# A nanobody against a Roadblock/LAMTOR2 protein

The target is a Roadblock/LAMTOR2 domain-containing protein from Anaeromyxobacter.

Target sequence: MGFREHLQEICRRCDGAVACTLMGMDGIEVDSHVEAEADVDLKSLLIEYSGLFRSAREASETHAAGGLAELSLSTDRILTVARVVNPEYFMVMALAPDGNFGKARYLLRVTAPRLRSEL

Starting nanobody, numbered sequentially along the chain: QVQLVETGGGLVQAGGSLRLSCATSGFTFKYYAMGWYRQAPGKERELVASISDRGSTDYADSVKGRFTISRDNAKNTISLEMNSLKPDDTAVYYCNIETGLFGSLHNWGQGTQVTVSS

Every structure and outcome here is a computed prediction, and none has been measured experimentally.

## CDR1 and CDR3 at the target surface

The first step applies Y31K+L101I+G103L to the starting design. In CDR1, Y31 rests against target F3, Y89 and L119. In CDR3, L101 makes a backbone hydrogen bond to target S32 and lies against target V34, while G103 only grazes target E29. The variant is predicted to bind more weakly. It has no reliable pose, and the three edits cannot be judged separately from this result. The starting design remains the parent, the best design so far and the basis for further edits.

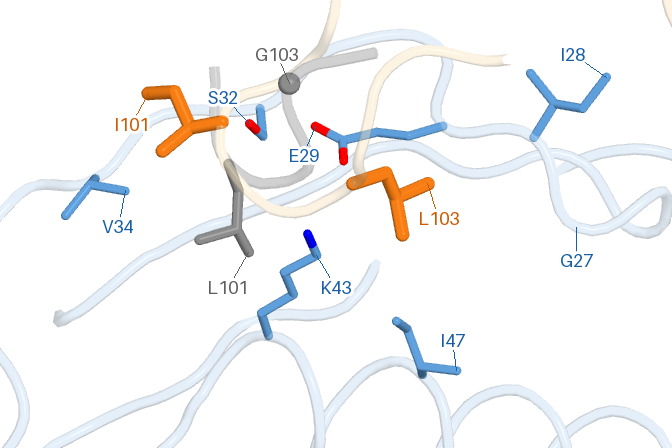
L101I+G103L near target E29, S32 and V34, with old side chains in gray, new ones in orange and target residues in blue. Throughout, dashed lines are the polar contacts of just the one model drawn; some don't hold up in repeat predictions, and the text doesn't count them.

The next edit, Y32K, replaces a CDR1 ring that lies along target I28, E29 and V30. It is predicted to impair binding and is dropped. No dependable pose emerges. Lysine could in principle pair with target E29, but its narrow, flexible chain probably cannot cover the flanking hydrophobic residues as tyrosine does.

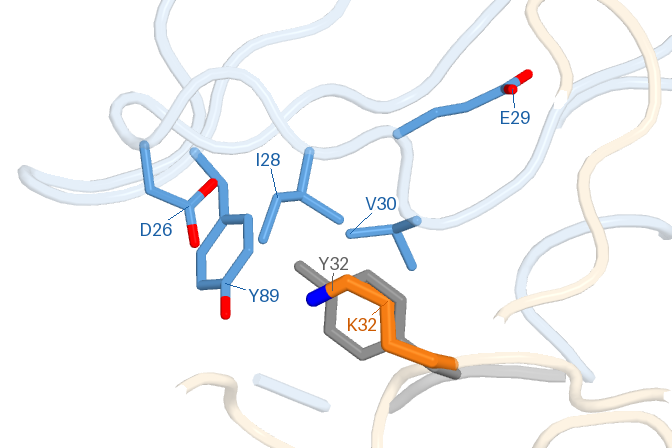
Y32K beside target I28, E29 and V30.

Y31K now comes alone, removing the ring that meets target F3, Y89 and L119. The variant underperforms in silico, again without a settled pose. A charged amine is a likely mismatch for this largely nonpolar patch. This edit could account for the first step's loss by itself, which leaves the effects of L101I and G103L unknown.

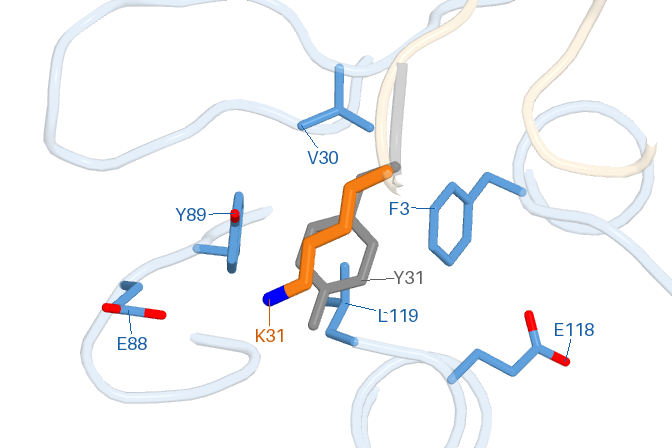
Y31K among target F3, Y89 and L119.

In F27Y+I97E+L101Y, two edits fall on marginal contacts: binder F27 brushes target I28, and I97 brushes target I28 and E29. The third changes L101, the neighbor of target S32 and V34. Binding is predicted to weaken, so the parent stays. The pose is uncertain. A new carboxylate near target E29 or a bulkier ring at binder position 101 could be responsible, but neither is tested alone.

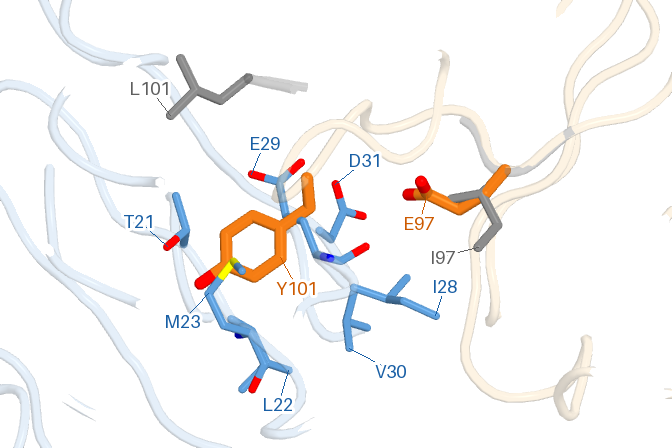
I97E+L101Y, overlaid on the parent's pose, near target M23, I28 and E29.

Y31D puts a short, acidic side chain where tyrosine contacts target F3, Y89 and L119. This edit is predicted to impair binding, and the complex cannot be placed with confidence. Since both signs of charge fare poorly here, the likely problem is lost nonpolar contact together with the cost of stripping water from a charged group.

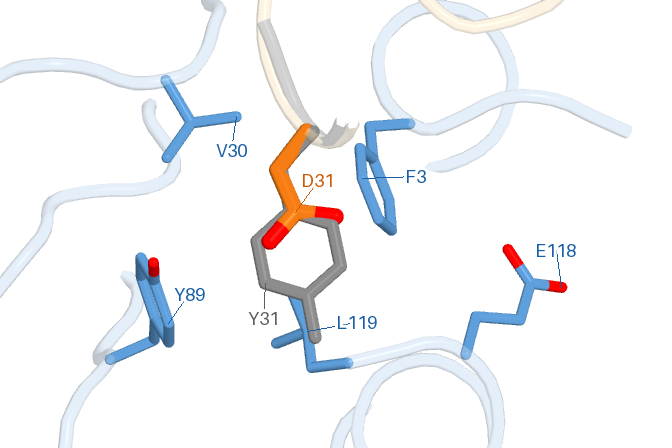
Y31D, overlaid on the parent's pose, facing target F3, Y89 and L119.

With Y31M, the same target trio of F3, Y89 and L119 is offered an uncharged, flexible side chain in place of the ring. The variant underperforms in silico and yields no trustworthy pose. Hydrophobicity alone appears insufficient, perhaps because a flat, rigid ring fits better against the target's aromatic residues. The parent keeps Y31.

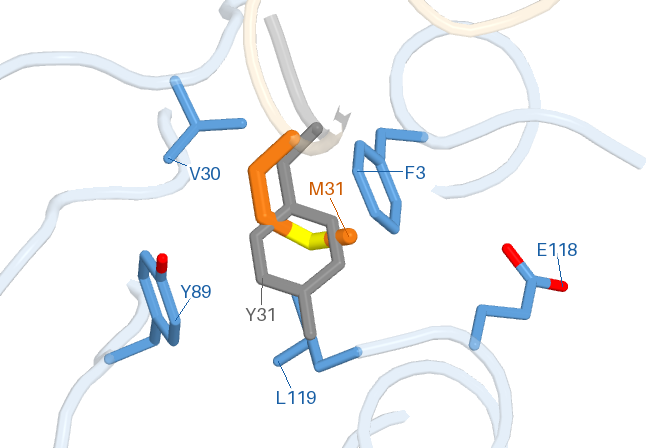
Y31M next to target F3, Y89 and L119.

## CDR2, CDR1 and the ends of the target chain

R54V changes a CDR2 arginine that touches target G2 and forms a salt bridge with target E118. The variant is predicted to bind more tightly and becomes the parent. V54 keeps the contact with G2 and gives up the salt bridge, while neighboring binder D53 gains a hydrogen bond to the backbone of target F3. Exposed salt bridges often contribute little because water competes for both partners, and the compact valine may let the loop settle more favorably.

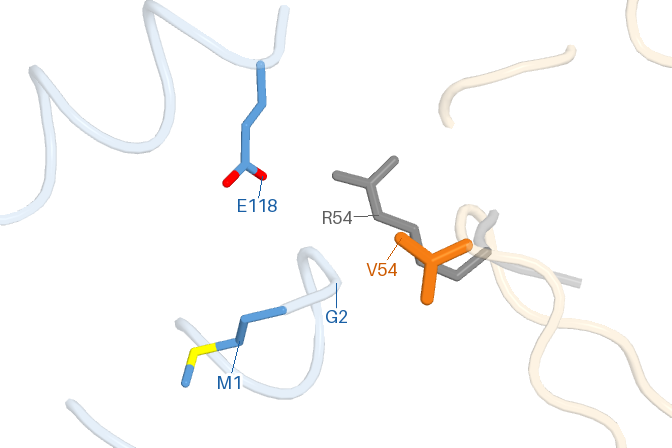
R54V near target M1, G2 and E118.

Y31W enlarges the ring that sits against target F3, Y89 and L119. The new variant is predicted to bind far more weakly than its parent and is discarded. With no credible pose to inspect, the cause is an inference: the site may lack room for tryptophan's fused rings, even though they are aromatic.

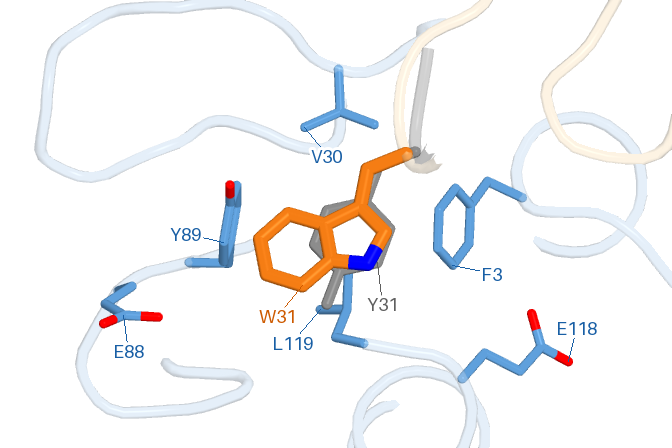
Y31W amid target F3, Y89 and L119.

G26D adds a side chain to a CDR1 glycine that is only just within reach of target I28. It underperforms in silico and is not retained. The new aspartate finds no lasting partner on the target, although binder E98 gains a backbone hydrogen bond with target R4. These contacts do not explain the loss, which may reflect the loop's need for glycine's backbone freedom.

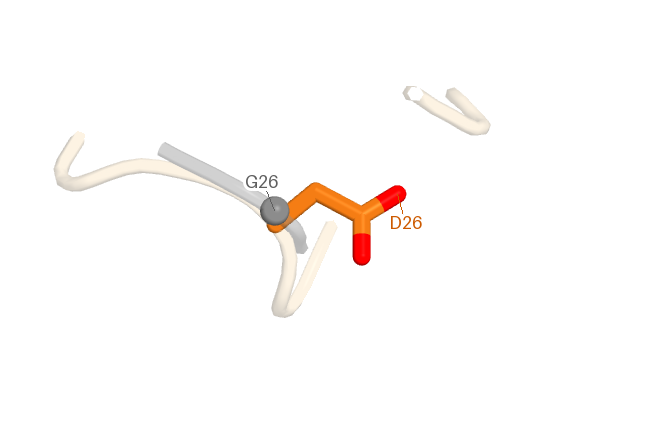
G26D, with no target residue close enough to be drawn.

## CDR3 along the target's loop and strand

D53S+E98L+G100N alters a CDR2 contact and two CDR3 positions. D53 lies against target F3 and hydrogen-bonds to its backbone, E98 forms a salt bridge with target R4, and G100 now only skims target E29 and S32. Together the edits are predicted to impair binding, and the parent is unchanged. No firm pose results. Leucine cannot replace the pairing with R4, and serine may not reach the F3 backbone, but the loss cannot be assigned to any single edit.

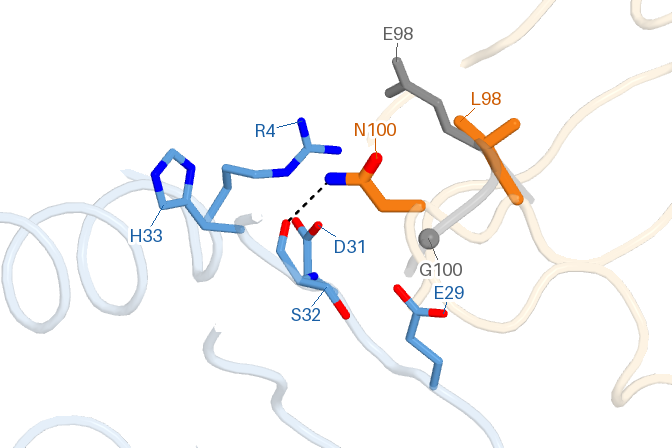
E98L+G100N near target R4, E29 and S32.

G100L gives a branched, nonpolar side chain to the glycine that passes lightly over target E29 and S32. The edit is predicted to improve binding greatly and is carried forward. L100 nestles against target R4 and S32, and its backbone hydrogen-bonds to target E29, while binder L101 loses its backbone bond to S32. Leucine probably fills space that glycine leaves empty, and it may also restrict the loop to a shape that suits the target.

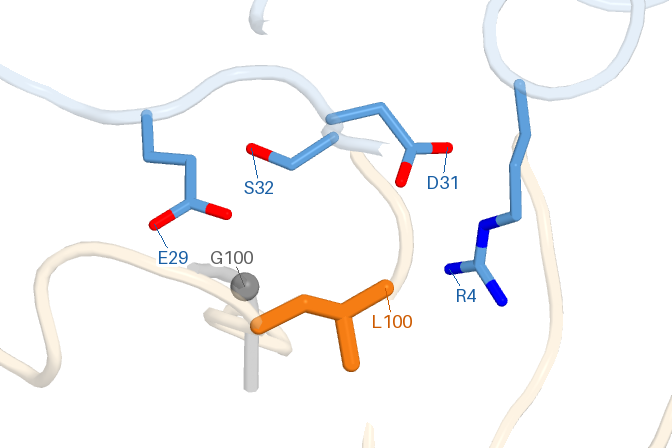
G100L beside target R4, E29 and S32.

Back in CDR1, Y31F removes only the hydroxyl from the ring contacting target F3, Y89 and L119. Predicted binding is essentially unchanged, so the parent retains tyrosine. F31 touches the same target residues. Set beside the lysine, aspartate, methionine and tryptophan variants, this suggests that the site recognizes a six-membered aromatic ring and gains little from the hydroxyl.

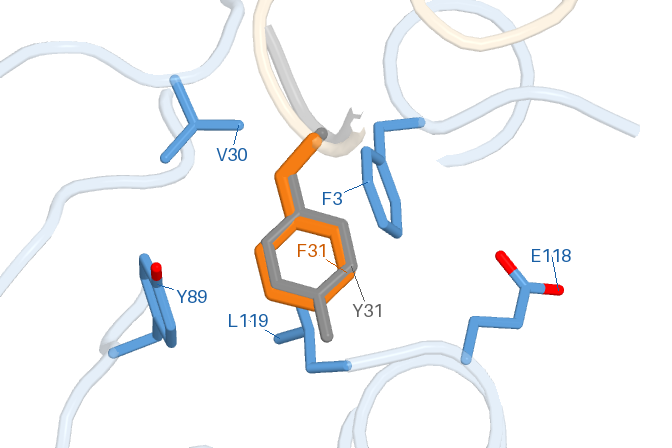
Y31F against target F3, Y89 and L119.

I97V trims one methyl group from a residue at the base of CDR3 that has only glancing contact with target I28 and E29. The variant underperforms in silico by a wide margin and is set aside. Its pose is unreliable, and such slight contacts do not account for so large an effect. Isoleucine may support the loop from within the nanobody, a role that would also fit the earlier variant containing I97E.

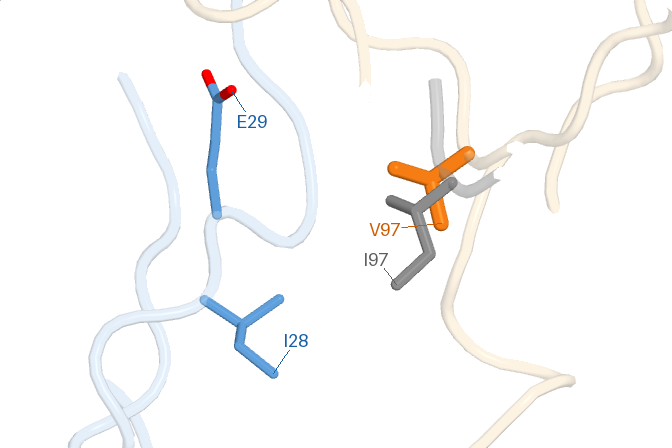
I97V near target I28 and E29.

L101G removes a side chain that, in the current parent, leans on target T21, L42 and L46, while its backbone hydrogen-bonds to target E29. The result outperforms the parent in silico and takes its place. G101 keeps the backbone bond, and binder F102 shifts to gain contact with target S32, V34 and L42. In exchange, F102 loses its contact with target M23 and its backbone bond to target K43, and binder L100 leaves target R4. Glycine probably supplies the room and flexibility for the neighboring ring to seat better.

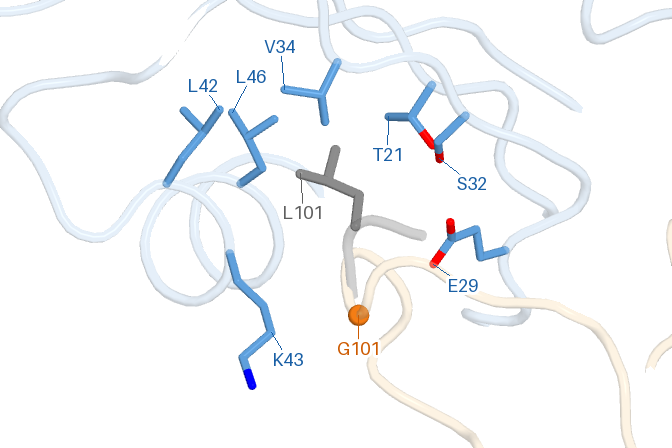
L101G near target T21, E29, L42 and L46.

## Around target R4 and the foot of CDR3

E98Q neutralizes the glutamate that forms a salt bridge with target R4. It is predicted to impair binding, and the parent keeps E98. Q98 still hydrogen-bonds to the arginine, so the likely cost is the lost attraction between opposite charges.

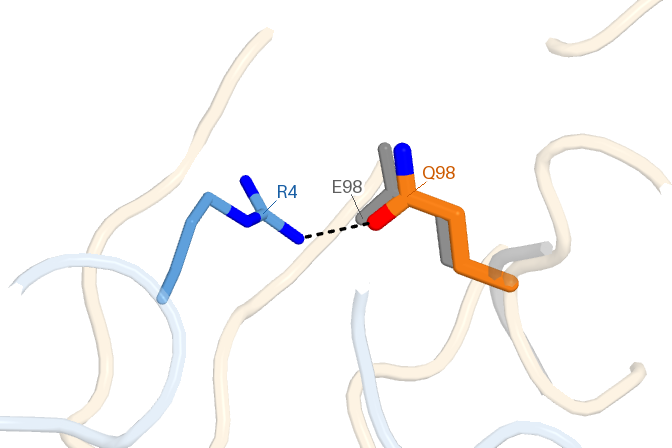
E98Q facing target R4.

S52T+E98Q+L105F combines that edit with two others. S52 in CDR2 has no persistent contact with the target, E98 pairs with target R4, and L105 in CDR3 rests on target I28. This combination is predicted to bind more tightly, and all three edits enter the parent. T52 now lies against R4, Q98 hydrogen-bonds to it, and F105 covers I28. Binder F102 also reaches target A19, and binder S104 gains a hydrogen bond to the backbone of target G27. Because E98Q is unfavorable alone, the gain probably comes from the added nonpolar surface of T52, F105 or both, although their shares are unresolved.

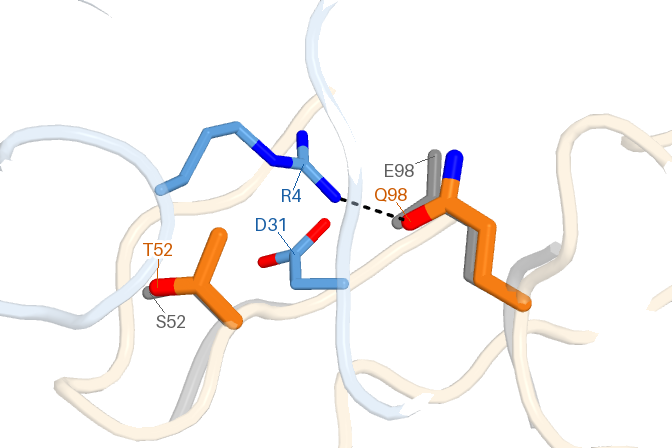
S52T+E98Q near target R4 and D31.

Q98P+F102D+S104G changes three CDR3 residues. Q98 hydrogen-bonds to target R4, and S104 bonds to the backbone of target G27. F102 sits among target A19, T21, E29, S32, V34, L42, K43 and L46, with a backbone bond to E29. Binding is predicted to be much weaker, and the edits are rejected. No convincing pose is found. Aspartate would put a charge into a largely hydrophobic pocket, proline would constrain the loop, and glycine would remove a hydrogen-bonding hydroxyl. Any of these could contribute.

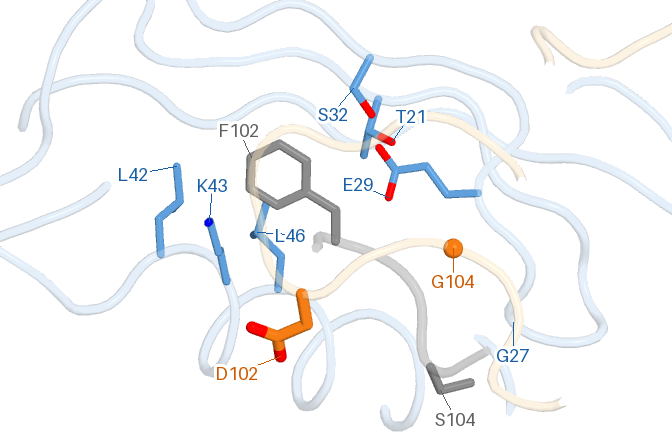
F102D+S104G, overlaid on the parent's pose, near target G27, E29, L42 and L46.

## The assembled interface

The best design overall carries S52T+R54V+E98Q+G100L+L101G+L105F. It far outperforms the starting nanobody in silico, and its interface is predicted with confidence.

Final nanobody sequence: QVQLVETGGGLVQAGGSLRLSCATSGFTFKYYAMGWYRQAPGKERELVASITDVGSTDYADSVKGRFTISRDNAKNTISLEMNSLKPDDTAVYYCNIQTLGFGSFHNWGQGTQVTVSS

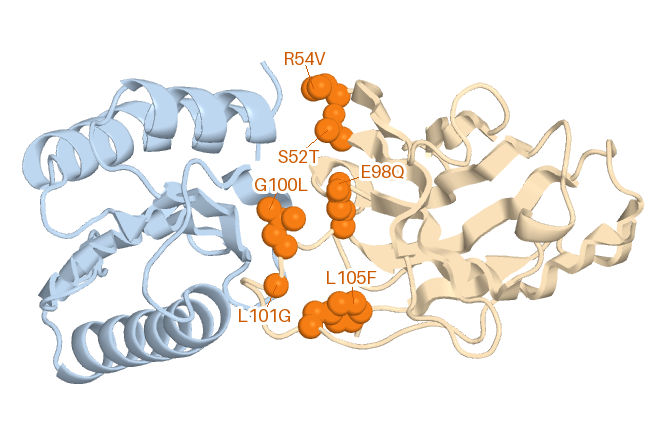
The whole final complex, with the target in pale blue, the binder in pale orange and side chains that differ from the start as orange spheres.

The predictions favor a CDR3 that wraps around target E29, hydrogen-bonding to it through T99 and the backbone of residues 100 to 103. Within this loop, they favor leucine at 100 and glycine at 101, beside an F102 ring seated between the target's strands and the helix bearing L42 and L46. Binder S104 holds the backbone of target G27, and F105 covers target I28.

In CDR1, the modelled interface calls for tyrosine or phenylalanine at 31, against target F3, Y89 and L119, and for the Y32 ring along target I28 to V30. In CDR2, compact valine at 54 is preferred to an arginine that reaches target E118, with D53 bonding to the backbone of target F3. Target R4 is met by a polar partner at binder position 98. Glutamate is favored there in the direct comparison, and glutamine appears in an improved design only alongside T52 and F105.

The predictions argue against charge, methionine or tryptophan at binder position 31, lysine at 32, aspartate at 26 and valine at 97. Charge at 102 is also suspect, although it is tested only with other edits.